# Designing a minibinder against 4-hydroxybenzoyl-CoA thioesterase

The target is 4-hydroxybenzoyl-CoA thioesterase from Verrucomicrobiota.

Target sequence: MEVSDRCRISTDIRVMYFDTDAGGVVHNIVYLRFIETARTLLAMNMGMSFEEIKRTQIHPVVVRTEIDYKRPAVLGDIVVVNGWLAETTPARFWVEFEIVRPSDSTLLVKCRQSLALVQMPAGKLIRLPEGFPENFVMPAA

Starting binder: SRDEFSLFVNRRGELDIFVEFTANGKQHALLIEITFRDDSFEIELLYAVDLSDKTVRRAVEEILDYIAETAAELRDFLDRRRR

Predicted structure:
């Protein structure tokens, strides 16, 4: 089944000095920042813009990350982060990411995250609205 | 009712339990995952509530105890959804 265009993202990132250790190798924690960049863009594409989150006070929060580090990126690499909405239930949704290096067609990292929605300021976990992601907010009571 | 339980199974066969409850006059919700082994099970809180409040902690412990006591029924539910 195809994932709709609003539910997928692809973004390029150049590996910089601040991403790497002294040997020019990207630290494992840094891949999560690359993934966060892609996840933020994906959320915006799906209708969870910064403005909508602020207006509604409904925040997507990561509740689990599964990440496989297959090959390292190094200083100066251009990597592509591909991300997509993989699955929803009424309780949470799953996004998947692949980080690739196009220059040699290498898969570097695979990641799967699940997210829930939290109503602020209380921090109360809420169900996904019916029709998520098209309907990011619950109908008025 | 004091507690409301909803059960959801994802494509990987993971069983999520969404629990809504009241403690200290406030509404809370938990997201719990249960994983079944051959002769055992594991319960994981996927979203943490503030457990420093003793009343909230006791409510969560009672919810987890109830889930553990009903594990056979929950396993049955999961097995039927996996077919």
């Amino acid at each position: 089944m195809e994932v709709s265009d609003r539910c997928r993202i692809s973004t390029d990132i150049r590996v910089m000095y601040f991403d790497t250790d002294a040997g020019g190798v990207v630290h494992n924690i840094v891949y999560l920042r690359f993934i966060e960049t892609a996840r933020t863009l994906l959320a915006m594409n799906m209708g969870m813009s910064f403005e909508e989150i602020k207006r509604t006070q409904i925040h997507p929060v990561v509740v689990r990350t599964e990440i496989d580090y297959k090959r390292p990126a190094v200083l100066g690499d251009i990597v592509v982060v591909n991300g997509w909405l993989a699955e929803t239930t009424p309780a949470r949704f799953w996004v998947e990411f692949e980080i690739v290096r196009p220059s040699d067609s290498t898969l570097l990292v695979k990641c799967r995250q699940s997210l829930a929605l939290v109503q602020m300021p209380a921090g109360k976990l809420i169900r996904l609205p019916e029709g998520f992601p098209e309907n990011f907010v619950m109908p008025a009571a | 009712s004091r507690d409301e339980f909803s059960l959801f199974v994802n494509r990987r066969g993971e069983l999520d339990i969404f629990v809504e409850f009241t403690a200290n006059g406030k509404q809370h919700a938990l997201l719990i995952e249960i994983t079944f082994r051959d002769d055992s099970f594991e319960i994981e809180l996927l979203y943490a509530v503030d457990l420093s409040d003793k009343t909230v902690r006791r409510a969560v412990e009672e919810i987890l105890d109830y889930i553990a006591e009903t594990a056979a029924e929950l396993r049955d539910f999961l097995d039927r959804r996996r077919r």

Every structure and binding effect here is inferred by computation, not observed in an experiment.

## The binder's strands and the target's Pro90 to Arg92

Q: Binder Phe8, on strand 1, rests against the target's loop residues Pro90 and Ala91. Is a binder with the swap F8T expected to bind less well than the baseline, our best design so far?

A: Yes, weaker binding is predicted. Thr8 touches target Thr89 and Pro90 but no longer Ala91. A short side chain probably covers less of this nonpolar patch than a ring does.

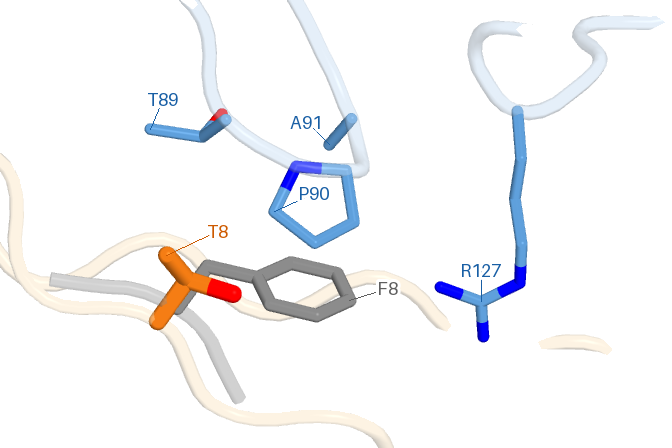
F8T beside target Thr89, Pro90, Ala91 and Arg127, with the old side chain in gray, the new one in orange and target residues in blue. These views use one predicted model apiece and draw its polar contacts as dashes; the discussion ignores those that don't recur across predictions.

Q: On strand 3, binder Leu31 lies against target Arg92. Does L31K leave the predicted affinity intact?

A: No, it drops sharply, and the candidate has no reliable bound pose. Leucine can nestle against the hydrocarbon part of an arginine, whereas lysine probably spoils that fit and brings a like charge.

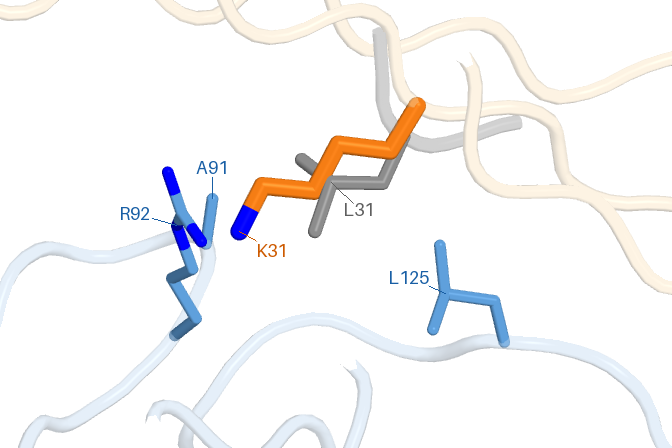
L31K laid onto the baseline's pose, with target Ala91, Arg92 and Leu125.

Q: Binder Phe18, on strand 2, contacts target Ala91, Leu125, Ile126 and Arg127. Is F18I a predicted improvement?

A: No, it is a large step backward, with no dependable model of the complex. Isoleucine is also hydrophobic, so the likely loss is the ring's breadth, which links separate stretches of the target.

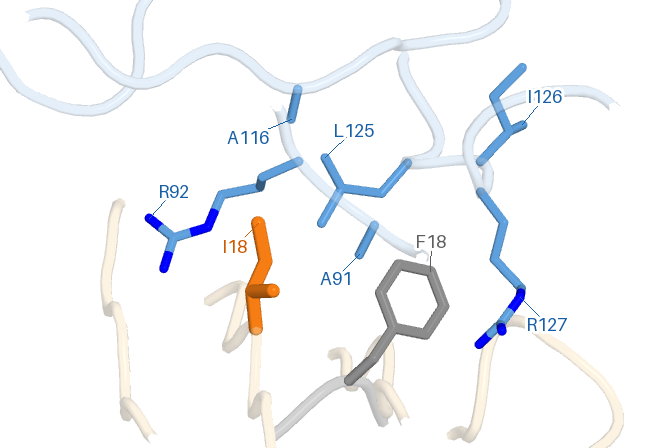
F18I among target Ala91, Arg92, Leu125, Ile126 and Arg127.

## The charged contacts and the neighboring binder loop

Q: Binder Arg12, in the loop after strand 1, forms a salt bridge with target Glu66 and leans on the like-charged target Arg112. Would R12Y be preferred for engaging the target?

A: No, the baseline is predicted to bind far better. Tyr12 lies against target Trp94 and Arg112 and hydrogen-bonds to the latter, but the Glu66 bridge is gone. That ion pair seems to be worth more than the new contacts.

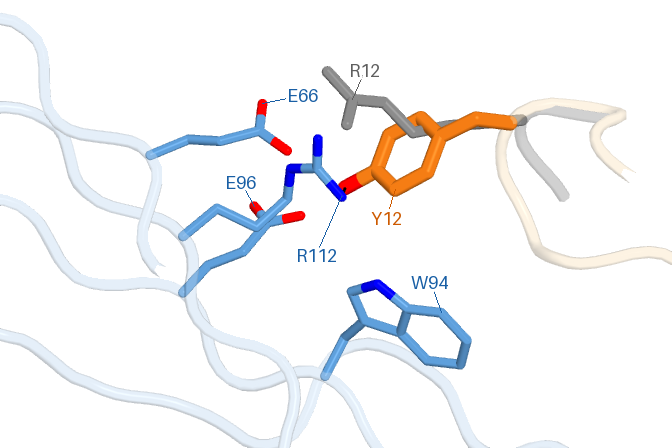
R12Y with target Glu66, Trp94, Glu96 and Arg112.

Q: Binder Asp16, on strand 2, makes a salt bridge with target Arg92. Is weaker binding predicted for D16H?

A: Yes, much weaker binding is predicted, and no convincing pose emerges. Histidine is bulkier and mostly neutral, so it presumably cannot replace the carboxylate.

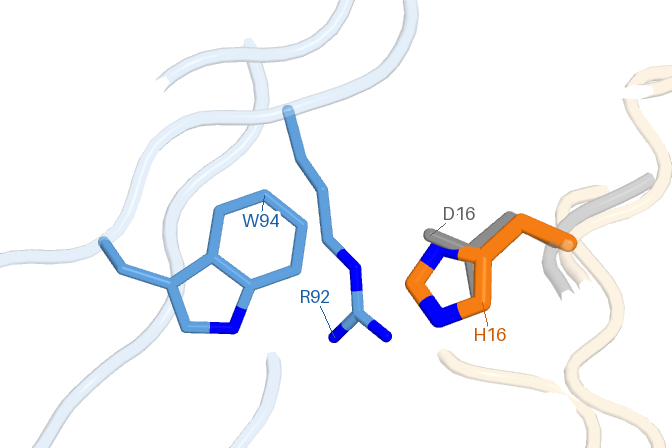
D16H superimposed on the baseline's pose, near target Arg92 and Trp94.

Q: Binder Glu33, on strand 3, pairs with the charges of target Arg64 and Arg92. Does the predicted affinity survive E33K?

A: No, it falls steeply, and the binder cannot be placed with confidence. Reversing the charge probably turns attraction to these arginines into repulsion.

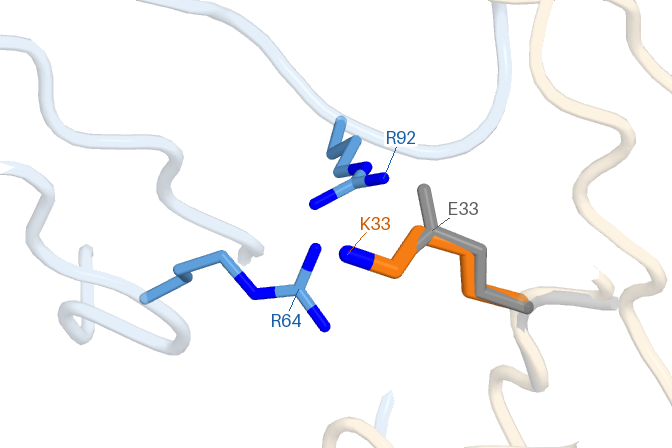
E33K laid onto the baseline's pose, with target Arg64 and Arg92.

Q: Binder Ser6, on strand 1, hydrogen-bonds to target Arg127. Does S6A improve on the baseline?

A: No, it is predicted to be a major setback, without a trustworthy pose. Alanine lacks the hydroxyl, which may help position Arg127, though that alone hardly explains so large an effect.

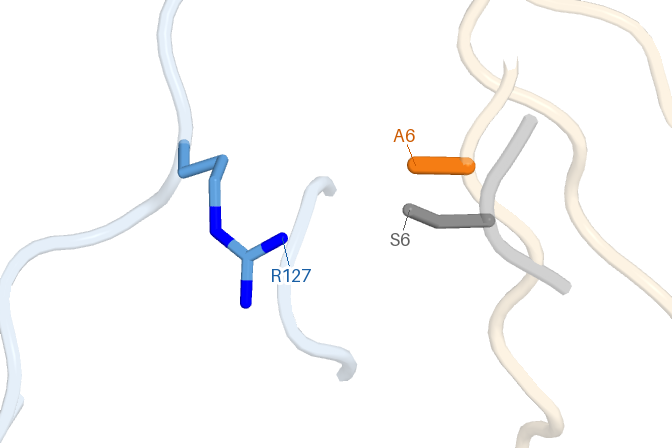
S6A next to target Arg127.

Q: In the binder's loop, Arg11 hydrogen-bonds to the backbone of target Ala86. It also rests on target Glu87 and bonds to it through its own backbone. Would R11Q be the preferred candidate?

A: No, the computed result strongly favors the baseline, and the candidate finds no firm pose. The shorter glutamine may fail to reach Ala86, but without a pose the cause is uncertain.

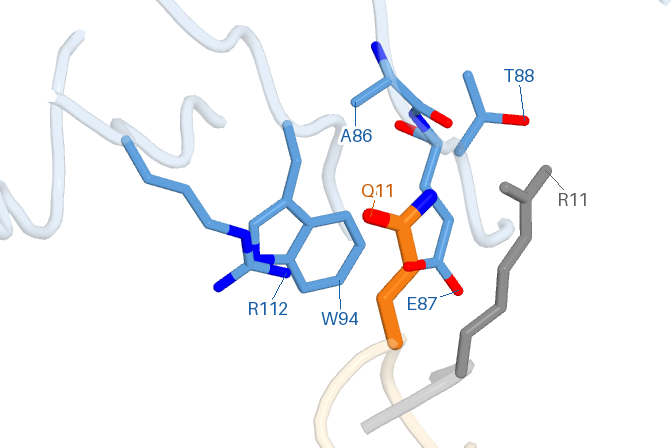
R11Q superimposed on the baseline's pose, near target Ala86, Glu87 and Thr88.

Q: Binder Asn10, on strand 1 just before that loop, touches target Trp94. Is N10V expected to bind less well?

A: Yes, binding is expected to weaken. Val10 still touches Trp94, but its neighbors suffer. Binder Arg11 loses its hold on target Glu87 and comes near the like-charged target Arg112, while binder Arg12 loses its bridge to target Glu66. Valine's different backbone preferences may reshape the loop.

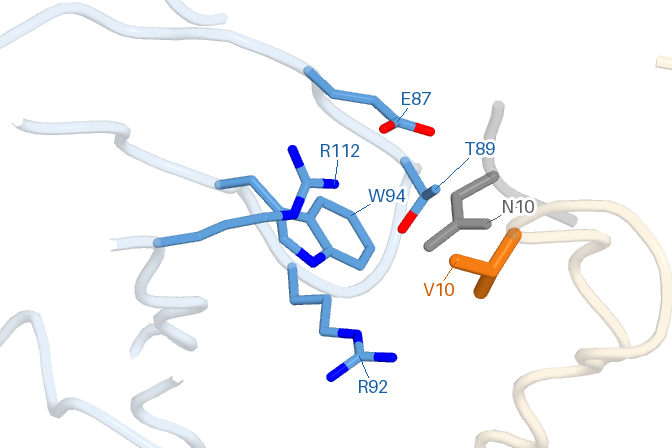
N10V with target Glu87, Trp94 and Arg112.

## The packing around target Ala91 and Arg92

Q: Return to binder Leu31, against target Arg92. Does L31Y preserve the predicted affinity?

A: No, the computed affinity drops heavily, and no credible complex is modelled. Tyrosine adds no charge, so the trouble may be a ring too large for the space.

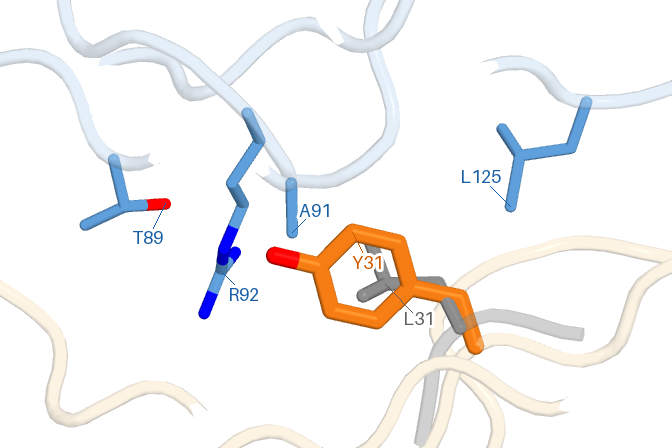
L31Y laid onto the baseline's pose, with target Thr89, Ala91, Arg92 and Leu125.

Q: Is L31S, a small polar residue at that same contact with target Arg92, a predicted improvement?

A: No, it is a long step backward, again without a reliable pose. Serine probably leaves a gap. With charged, larger and smaller replacements all faring badly, the position appears to need leucine's size and nonpolar character.

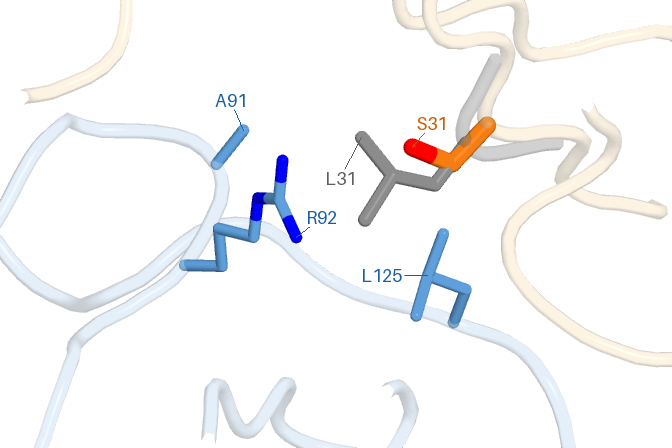
L31S superimposed on the baseline's pose, with target Ala91, Arg92 and Leu125.

Q: Back on strand 1, binder Phe8 covers target Pro90 and Ala91. Would F8N be preferred over the baseline?

A: No, the baseline is predicted to bind better. Like threonine, Asn8 touches target Thr89 and Pro90 and misses Ala91. Elsewhere, binder Glu20 gains a salt bridge to target Lys124, and binder Tyr47 loses its hydrogen bond to the backbone of target Gly123. The missing ring is again a plausible cause.

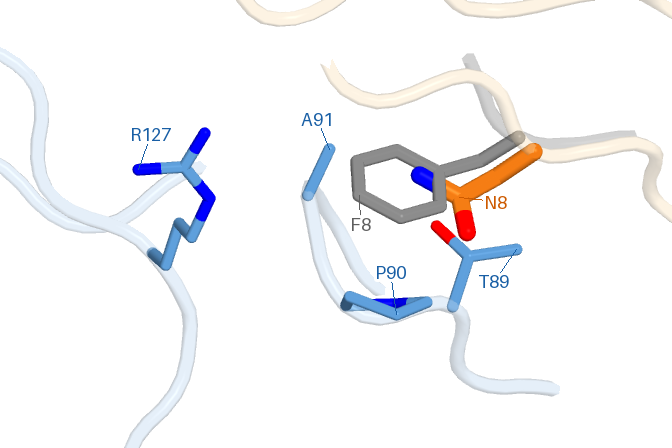
F8N beside target Thr89, Pro90, Ala91 and Arg127.

Q: At that same Pro90 and Ala91 contact, is weaker binding expected from F8Y?

A: No, better binding is predicted. Tyr8 keeps the packing on both target residues and adds a hydrogen bond to target Arg127. The ring seems to preserve what threonine and asparagine lose, while the hydroxyl reaches a new partner. This candidate becomes the baseline.

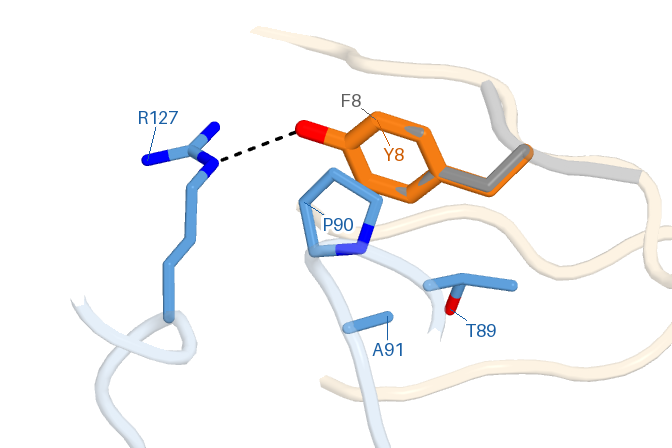
F8Y beside target Thr89, Pro90, Ala91 and Arg127.

## The rim, from target Ala86 to the Ala122 to Arg127 stretch

Q: In the baseline, now carrying Tyr8, binder Arg11 keeps its contacts with target Ala86 and Glu87 and also forms a salt bridge with Glu87. Does R11E leave the predicted affinity intact?

A: No, it drops. Glu11 retains the backbone hydrogen bond and packing with Glu87, but loses the Ala86 bond and trades the salt bridge for a like charge. Those losses may contribute, yet charge cannot be the whole story, since neutral glutamine costs far more against its own baseline.

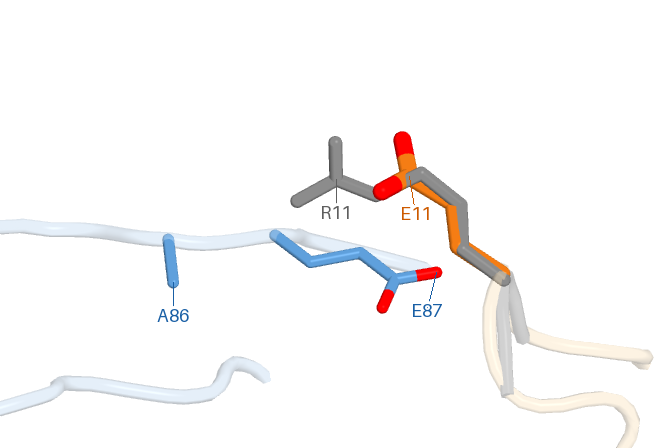
R11E with target Ala86 and Glu87.

Q: Binder Val49 sits in a loop after strand 4 and has no persistent contact with the target. Is V49A a predicted improvement?

A: Yes, it is an improvement. Ala49 only grazes target Ala122 and Gly123, which does little to explain the gain. Perhaps the smaller side chain lets the binder settle more comfortably here. The swap joins F8Y in the baseline.

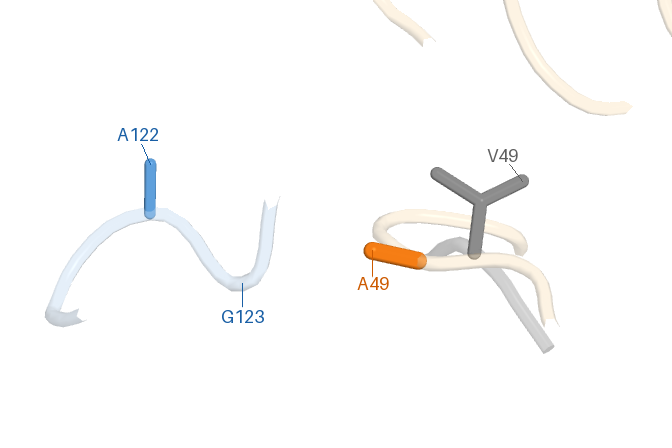
V49A near target Ala122 and Gly123.

Q: Binder Glu20, on strand 2, forms a salt bridge with target Arg127. Would E20K be preferred for engaging the target?

A: No, the baseline is predicted to bind much better, and the candidate has no dependable pose. As with E33K, a lysine facing a target arginine probably replaces attraction with repulsion.

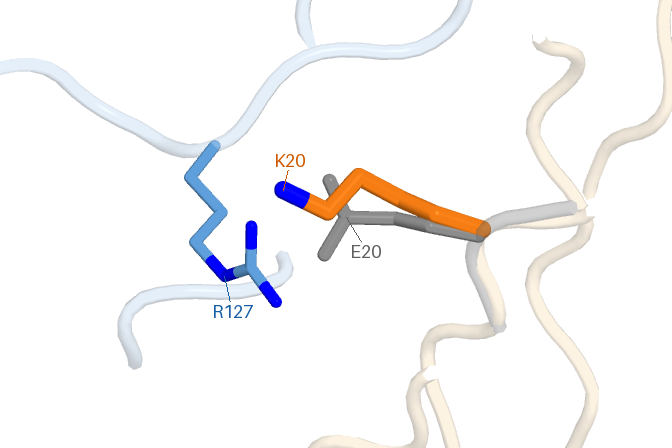
E20K laid onto the baseline's pose, next to target Arg127.

Q: With Tyr8 and Ala49 both present, binder Arg11 still bonds to the backbone of target Ala86 and contacts target Glu87, though without the salt bridge. Is weaker binding predicted for R11E in this setting?

A: No, comparable binding is expected, and the baseline keeps Arg11. Glu11 makes the same contacts as before, including the like-charge approach to Glu87. The swap may cost less because there is no salt bridge to lose, although the contacts still leave glutamine's poor showing unexplained.

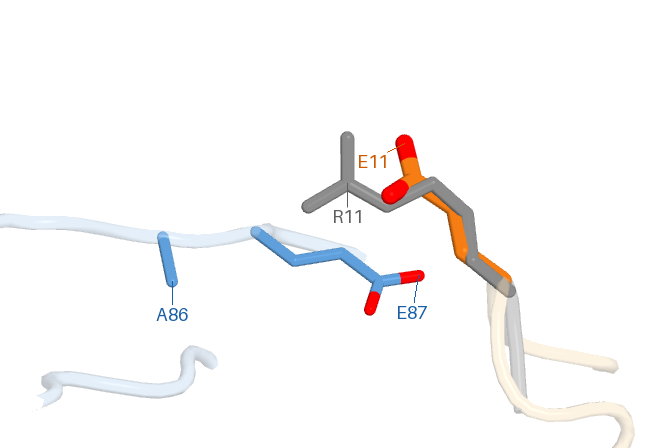
R11E in the design carrying Tyr8 and Ala49, with target Ala86 and Glu87.

## What the target favors

The best design overall carries F8Y and V49A. It has a confidently modelled interface and is predicted to bind far better than the starting binder.

Final binder: SRDEFSLYVNRRGELDIFVEFTANGKQHALLIEITFRDDSFEIELLYAADLSDKTVRRAVEEILDYIAETAAELRDFLDRRRR

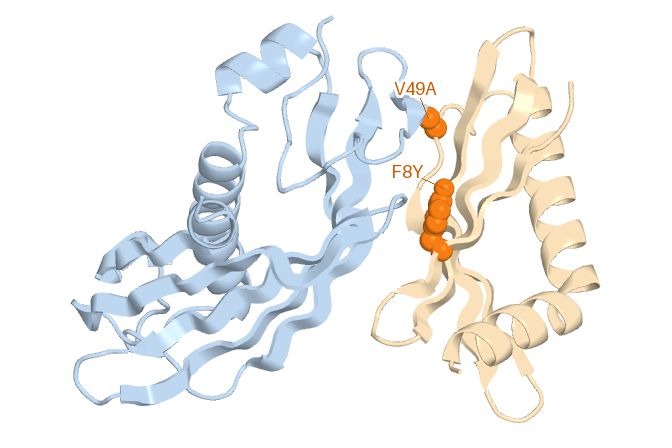
The whole final complex, with the target in pale blue, the binder in pale orange and the side chains that differ from the start as orange spheres.

The predictions favor acidic binder residues opposite the target's arginines: Asp16 at Arg92, Glu33 at Arg64 and Arg92, and Glu20 at Arg127. Target Arg127 also takes hydrogen bonds from the hydroxyls of binder Ser6 and Tyr8.

They also favor well-fitted packing. Binder position 8 suits a ring over target Pro90 and Ala91, with tyrosine the best tried. Position 18 suits phenylalanine against target Ala91 and Leu125 to Arg127, and position 31 suits leucine against target Arg92. At position 49, alanine is preferred to valine. Binder Ala29, Glu44, Leu46 and Tyr47 also contact the target, but no swap tests them.

Around the binder's first loop, the predictions favor Asn10, Arg12 facing target Glu66, and Arg11, although glutamate matches Arg11 in one setting. They argue against lysine facing the target's arginines, removing the acid at 16 or the hydroxyl at 6, losing the rings at 8 and 18, resizing Leu31, and placing glutamine at 11.